Scientist: The target is an archaeal 6,7-dimethyl-8-ribityllumazine synthase.

Target sequence: MTRIGIVCGSFHKDEVNRMLDTVTSAVENEHVLGQVGASLMEPVWVPGAFEVPLATKRLLDAGCSGVVTLGIIERGQTLHGQAMGDAVMSALIALQLEYNRPVGLGIIGPGADPEHIEPRLVPHAKAAIQAVAHMLYVGP

Starting minibinder: KNFKGLTPLGYRLYDAFEAIIQAIADDPDIPPDERRFLLNYFAQFVLDFVPNEDARRDLLAQIDDGIARS

The predicted pose of the binder on its target:
Amino acid sequence: MTRIGIVCGSFHKDEVNRMLDTVTSAVENEHVLGQVGASLMEPVWVPGAFEVPLATKRLLDAGCSGVVTLGIIERGQTLHGQAMGDAVMSALIALQLEYNRPVGLGIIGPGADPEHIEPRLVPHAKAAIQAVAHMLYVGP
Amino acid sequence: KNFKGLTPLGYRLYDAFEAIIQAIADDPDIPPDERRFLLNYFAQFVLDFVPNEDARRDLLAQIDDGIARS
Repeated sequence: MTRIGIVCGSFHKDEVNRMLDTVTSAVENEHVLGQVGASLMEPVWVPGAFEVPLATKRLLDAGCSGVVTLGIIERGQTLHGQAMGDAVMSALIALQLEYNRPVGLGIIGPGADPEHIEPRLVPHAKAAIQAVAHMLYVGP
Repeated sequence: KNFKGLTPLGYRLYDAFEAIIQAIADDPDIPPDERRFLLNYFAQFVLDFVPNEDARRDLLAQIDDGIARS
């Protein structure tokens, strides 16, 4: 059975839950995974974005054919958000290439102004699961 | 590959984006419409995660070239 993991960062949990609902709805109601015959696993919640790469790696090690990651990284006043964004995104892209499996990126980065987080929630979440479906569909 | 003001950690992200963009653009098994979707999808992350203007412009140009070759 082809299984797709989900990792959710708990920072801004209400907003991340809306992204999770979007992913769930895309699979259940829009059948985004229908052609590849894959199903979503129960989400794994982690404290924040720094924990997302390890949780993703554990799901890949457990045999997930892909993983969707959801979260929010704020810029902040000390530029810690930029360093977090650089490190987390680099790690997630590296995991895709290392495992040769899709890792869907539904993480809103520090470049988004606070007033622009809300309009990105649904489109980013949907794009993340769509990206996983596309890469699984074109697979070997 | 010399971008003024880009930190070492920023270069790691730039290298990661370049690698995955080129892997998608160069994969003969990805149909053109799906390649375009994936490359546009990564463009949003380049905009959100790469504040260095020269690095961002370079990555977006690589995306545009990958789409044009589809």

All structures and binding outcomes here are computed predictions, not measurements.

With the starting binder as the reference, how does Y41W affect the thermodynamic favourability of binding?

Colleague: Tyr41, on binder helix 2, hydrogen-bonds to the backbone of target Leu105 and rests against Ala127 and Ala131. Predicted favourability drops steeply. No reliable complex emerges; tryptophan is probably too bulky to fit and make that bond.

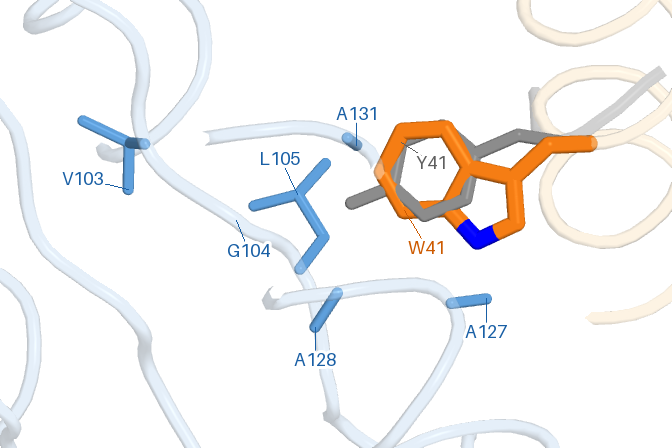
Y41W near target Leu105, Ala127 and Ala131, with the old side chain gray, the new one orange and target residues blue. In every panel, a dashed line is a polar contact in that particular model; the text counts only contacts that most of the models share.

Scientist: Would you sort L13Y, on helix 1, as stronger, weaker or unchanged?

Colleague: Leu13 lies against target Asp86, Met89 and Ser90, and its backbone hydrogen-bonds to Ser90. The design is predicted to be much weaker. Its placement is uncertain, perhaps because a long aromatic side chain cannot fit so close to the target's helix.

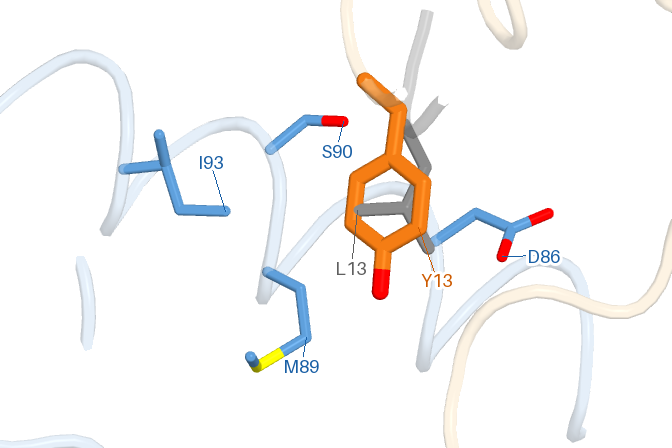
L13Y beside target Asp86, Met89 and Ser90.

Scientist: What consequence does Y41R have for binding?

Colleague: It replaces the tyrosine that reaches past target Ala127 and Ala131 to the Leu105 backbone. Modelled binding becomes far weaker, with no dependable arrangement. A flexible, charged side chain probably suits this largely nonpolar spot poorly.

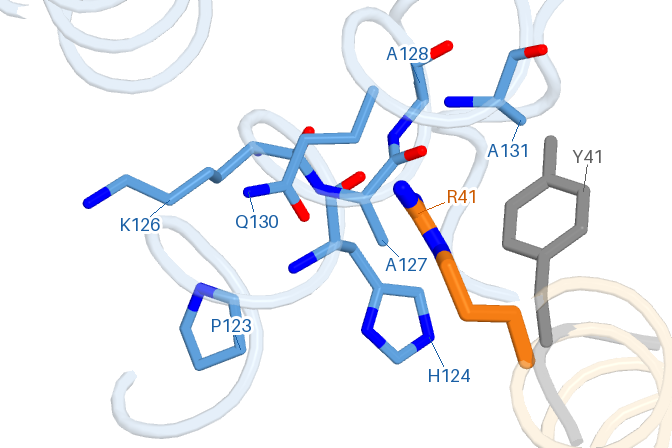
Y41R overlaid on the reference pose, near target His124, Ala127 and Ala131.

Scientist: Is complex formation favoured or disfavoured by G10R?

Colleague: Gly10, on helix 1, only grazes target Asp86. Formation is strongly disfavoured in the prediction, and the binder has no clear placement. Arginine could in principle pair with aspartate, but there may be too little room here.

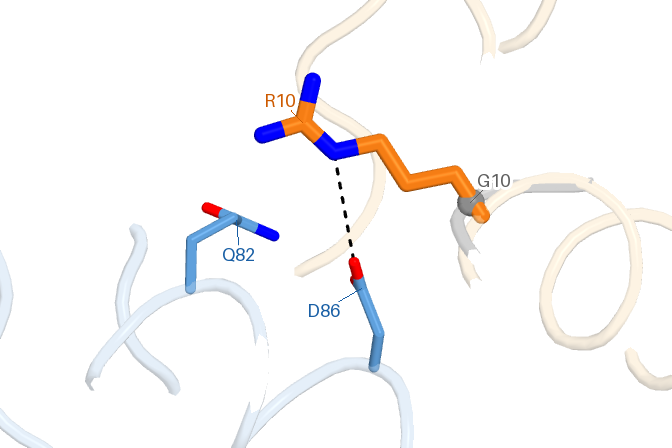
G10R with target Gln82 and Asp86.

Scientist: Does F42Y reduce binding?

Colleague: Phe42, on helix 2, leans on target Leu105. The mutation greatly increases predicted binding, and this design becomes the reference. Tyr42 keeps that contact and hydrogen-bonds to target Gln96, so the hydroxyl probably adds a polar anchor while the ring stays packed. Elsewhere, binder Glu34 gains packing and a hydrogen bond with target His134, while binder Ile20 loses touch with Gln96.

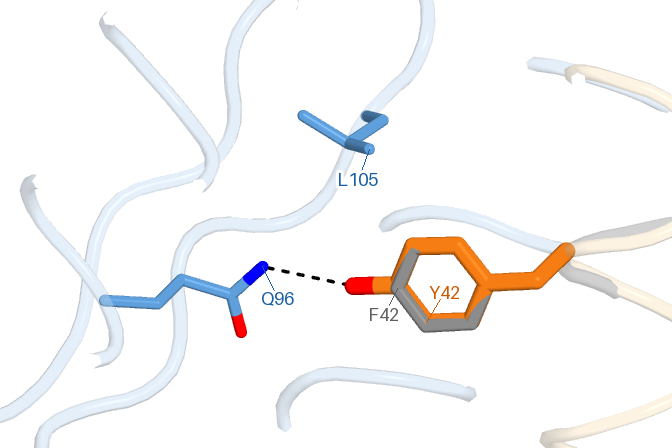
F42Y with target Gln96 and Leu105.

Scientist: I wonder whether A19W makes this a weaker binder.

Colleague: Ala19, on helix 1, just brushes target Leu97. Yes, far weaker, by prediction. Trp19 does settle against Leu97, so the contacts leave the loss unexplained.

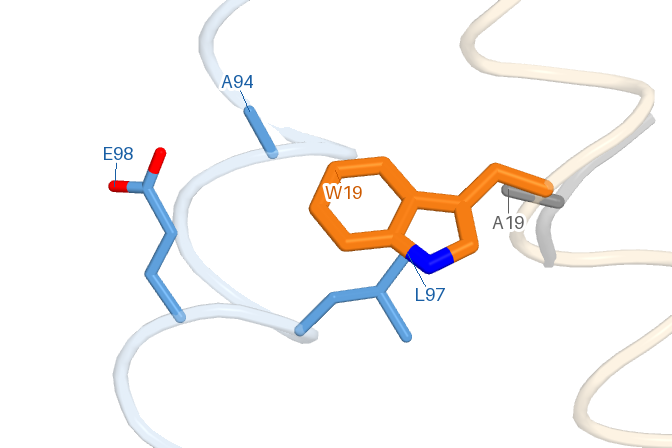
A19W near target Ala94, Leu97 and Glu98.

Scientist: What happens to the favourability of binding with Y41F?

Colleague: In the reference, Tyr41 touches target Leu105, Ala127, Ala128 and Ala131 and bonds to the Leu105 backbone. Computed favourability goes down. Phe41 keeps all the packing but lacks the hydrogen bond, which suggests that the hydroxyl itself contributes.

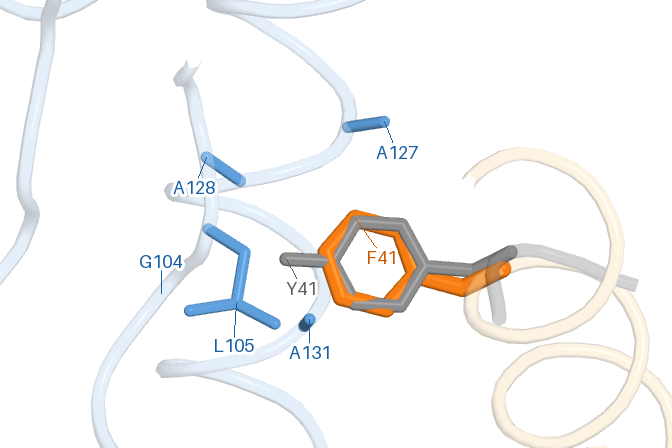
Y41F among target Leu105, Ala127, Ala128 and Ala131.

Scientist: Which bin does R12Q fall into: stronger, weaker or no change?

Colleague: Arg12, on helix 1, contacts target Ser90. Essentially no change is predicted, so the reference keeps arginine. Gln12 also contacts Ser90, suggesting that the charge matters little. Binder Leu13 gains a backbone hydrogen bond to Ser90, while binder Ala16 loses contact with that serine and Glu34 loses its bond to target His134.

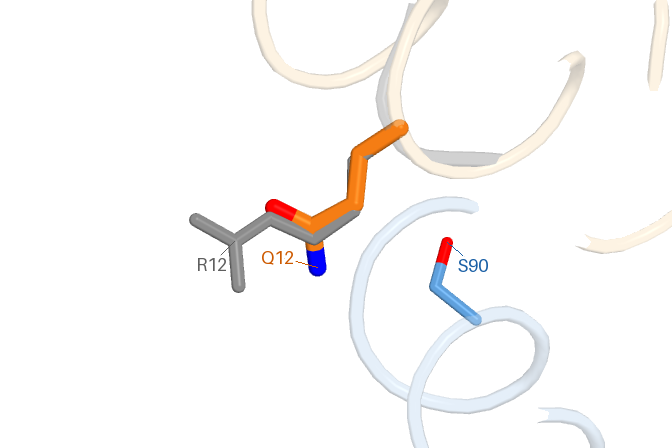
R12Q beside target Ser90.

Scientist: What does L38V do to binding?

Colleague: Leu38, on helix 2, sits against target Ala131 and Met135. Binding is expected to weaken. Val38 retains only Met135, probably being too short to span this hydrophobic patch.

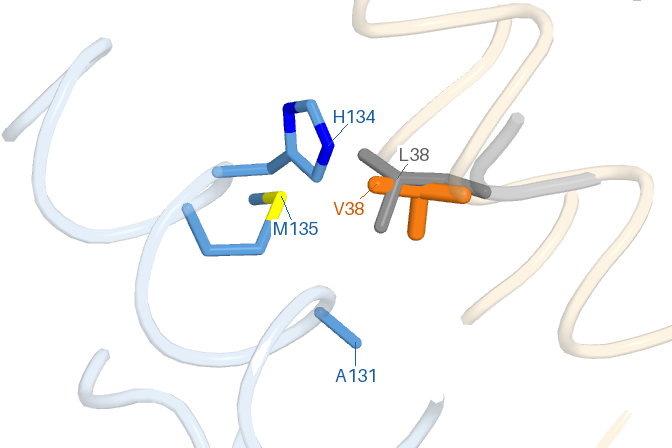
L38V with target Ala131, His134 and Met135.

Scientist: Does F37Q favour or disfavour the complex?

Colleague: Phe37, also on helix 2, covers target Gln130, Ala131 and His134. The modelled complex is heavily disfavoured. Gln37 merely skims His134, so the broad ring seems to supply packing that a slim polar chain cannot.

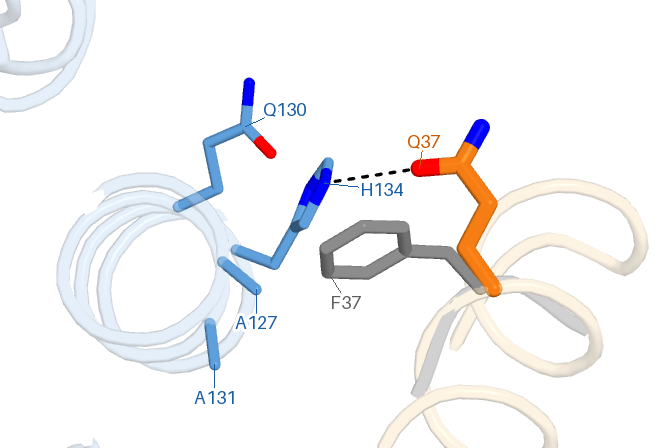
F37Q facing target Gln130, Ala131 and His134.

Scientist: Is binding reduced by Y42Q?

Colleague: Tyr42 bonds to target Gln96 and presses against Leu105. Yes, predicted binding falls sharply, and no trustworthy pose remains. Glutamine can form hydrogen bonds, but presumably lacks the reach and nonpolar surface that the ring provides.

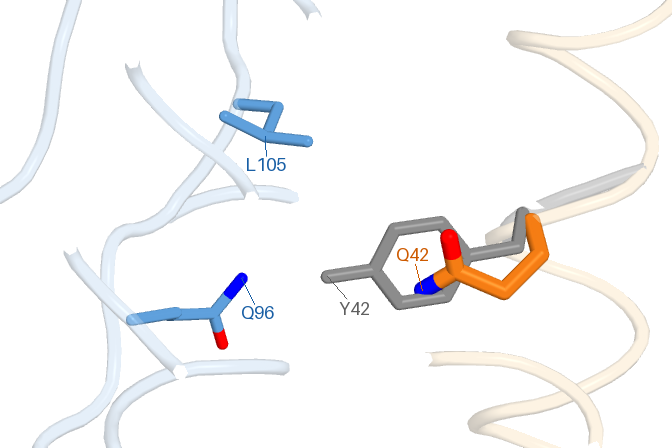
Y42Q with target Gln96 and Leu105.

Scientist: Can you tell me whether L9V gives a weaker binder?

Colleague: Leu9, on helix 1, meets target Ala83, Asp86 and Ala87. Yes, a much weaker one is predicted. Val9 touches only Asp86. Losing the alanines is the likely cost, and valine's lower helix preference may add to it.

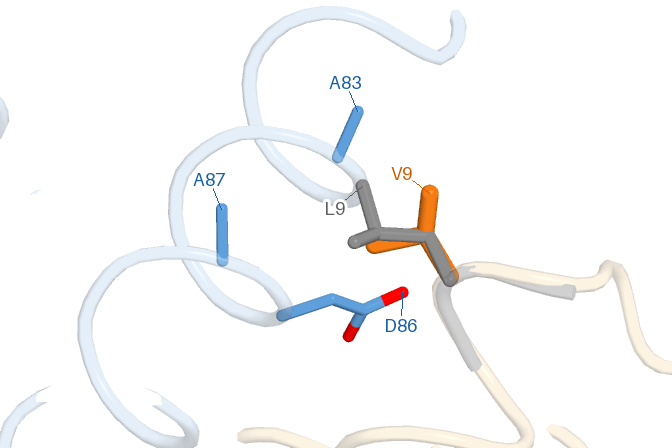
L9V alongside target Ala83, Asp86 and Ala87.

Scientist: How does D29R affect the thermodynamics of binding?

Colleague: Asp29, in a binder loop, scarcely reaches target Val138. Computed favourability goes up, and the reference now carries D29R with F42Y. Arg29 hydrogen-bonds to the backbone of target Gly139 and Pro140, probably because it has the length and donor groups that aspartate lacks. Binder Leu38 gains contact with target His134, while binder Glu34 loses its hydrogen bond there.

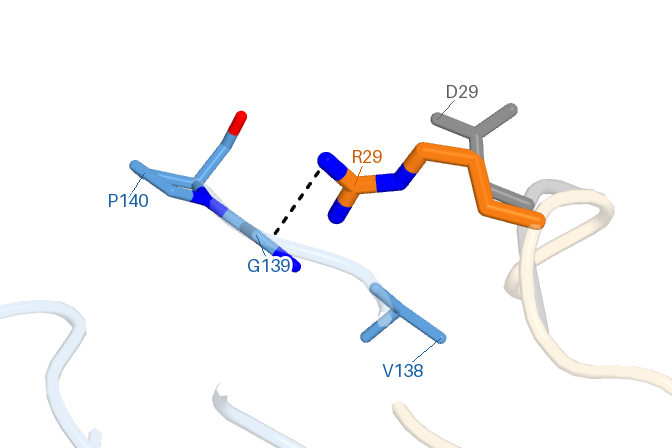
D29R near target Val138, Gly139 and Pro140.

Scientist: Where does F49N belong: stronger, weaker or unchanged?

Colleague: Phe49, on helix 2, nestles among target Gly85, Met89, Ile107, Gly109 and Pro110, with its backbone bonded to Gln82. The prediction is far weaker binding. Asn49 keeps Gln82 and Pro110 and bonds to the Gly109 backbone, but the other packing disappears, and binder Tyr42 loses target Leu105. The new bond apparently cannot repay the lost hydrophobic burial.

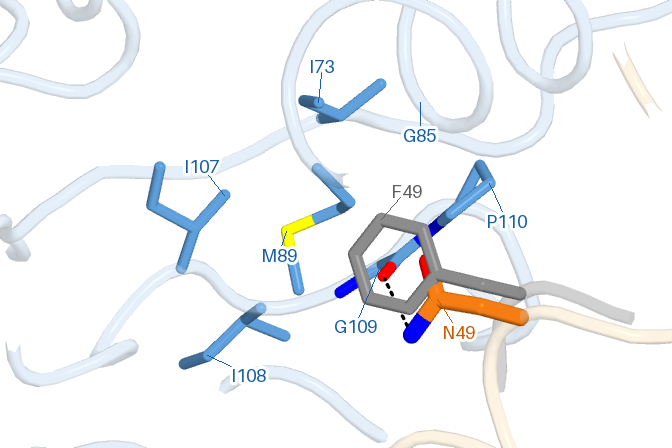
F49N among target Gly85, Met89, Ile107, Gly109 and Pro110.

Scientist: What is the consequence of F17Y?

Colleague: Phe17, on helix 1, rests on target Ile93. Modelled binding becomes much weaker. Tyr17 still touches Ile93, and binder Leu38 loses target His134, which hardly explains so large a drop. Burying an unpaired hydroxyl is one possible cause.

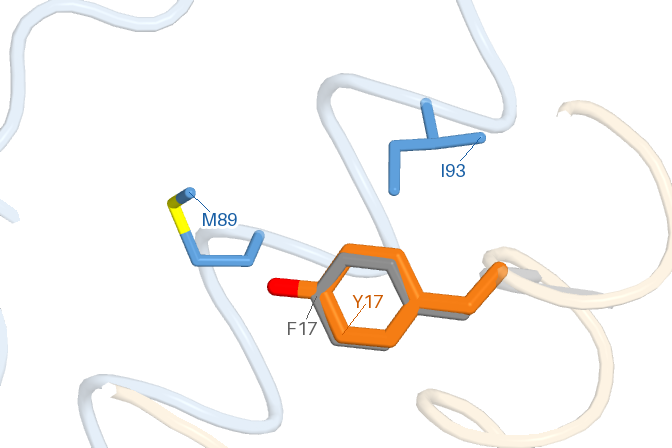
F17Y with target Met89 and Ile93.

Scientist: Is association favoured or disfavoured by A16W?

Colleague: Ala16, on helix 1, tucks against target Ser90 and Ile93. Association is predicted to be strongly disfavoured. Trp16 keeps both and adds Ala94 and Leu97. Binder Leu13 gains a backbone bond to target Ser90 and Ile20 meets target Leu97, but binder Leu9 and Leu38 lose target Ala87 and His134, respectively. The bulky ring may shift how the helices sit.

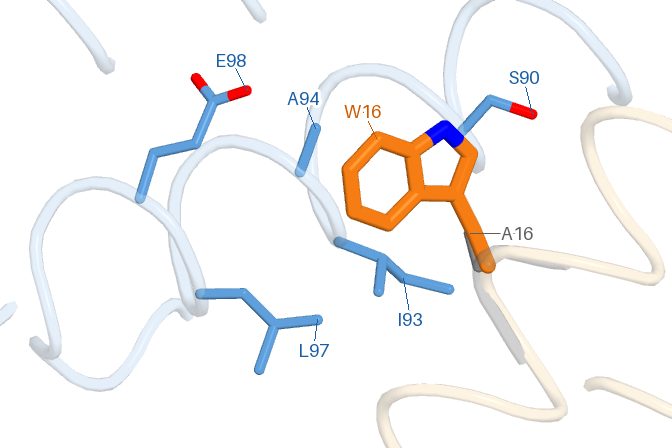
A16W against target Ser90, Ile93, Ala94 and Leu97.

Scientist: Does F45D lessen binding?

Colleague: Phe45, on helix 2, lies against target Met89 and Leu105. Yes, it reduces predicted binding. Asp45 keeps Met89 and hydrogen-bonds to target His124, but gives up Leu105. A carboxylate is probably costly between these nonpolar side chains.

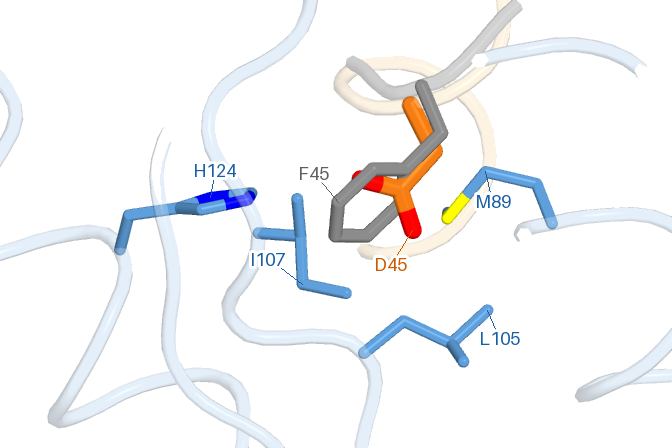
F45D with target Met89, Leu105 and His124.

Scientist: Might E34S make the binder weaker?

Colleague: Glu34, on helix 2, touches target His134 in the reference without hydrogen-bonding to it. Not weaker; the prediction is stronger, in fact, and this design becomes the reference. Ser34 keeps the contact and adds a hydrogen bond, perhaps because its short side chain places a hydroxyl at a suitable distance from the histidine.

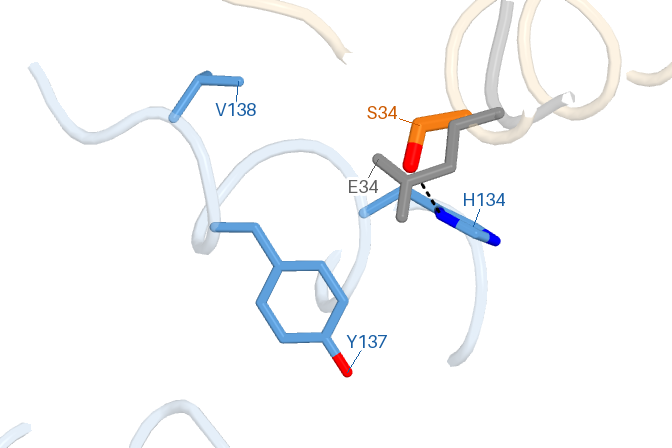
E34S near target His134, Tyr137 and Val138.

Scientist: Which design is best overall?

Colleague: The one combining F42Y, D29R and E34S. It is predicted to bind far better than the start, with a confidently modelled interface.

Its sequence: KNFKGLTPLGYRLYDAFEAIIQAIADDPRIPPDSRRFLLNYYAQFVLDFVPNEDARRDLLAQIDDGIARS

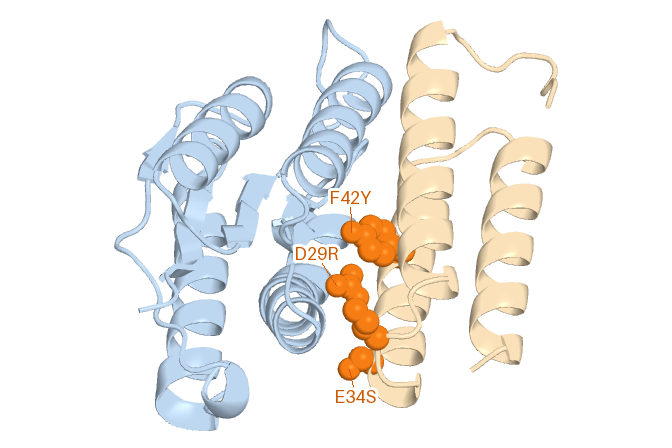
The whole final complex, with the target pale blue, the binder pale orange and binder Arg29, Ser34 and Tyr42 as orange spheres.

Scientist: So what does this target want from a binder?

Colleague: The predictions favour a closely fitted hydrophobic face. On binder helix 1, that means leucines at 9 and 13, a small Ala16, and nonpolar Phe17 and Ile20 along the target helix from Ala83 to Leu97. On helix 2, Phe37 and Leu38 cover the area around target Ala131, while Phe45 and Phe49 supply rings near target Met89.

They also favour hydrogen bonds that preserve packing: binder Tyr41 to the target's Leu105 backbone, Tyr42 to target Gln96, Ser34 to target His134, and Arg29 to the backbone at the target chain's end.

They argue against extra bulk at binder positions 10, 13, 16 and 19, a hydroxyl at 17, shorter side chains at 9 and 38, and replacing Tyr41. The rings at 37, 42, 45 and 49 are best not traded for smaller polar groups, even where these offer a new hydrogen bond.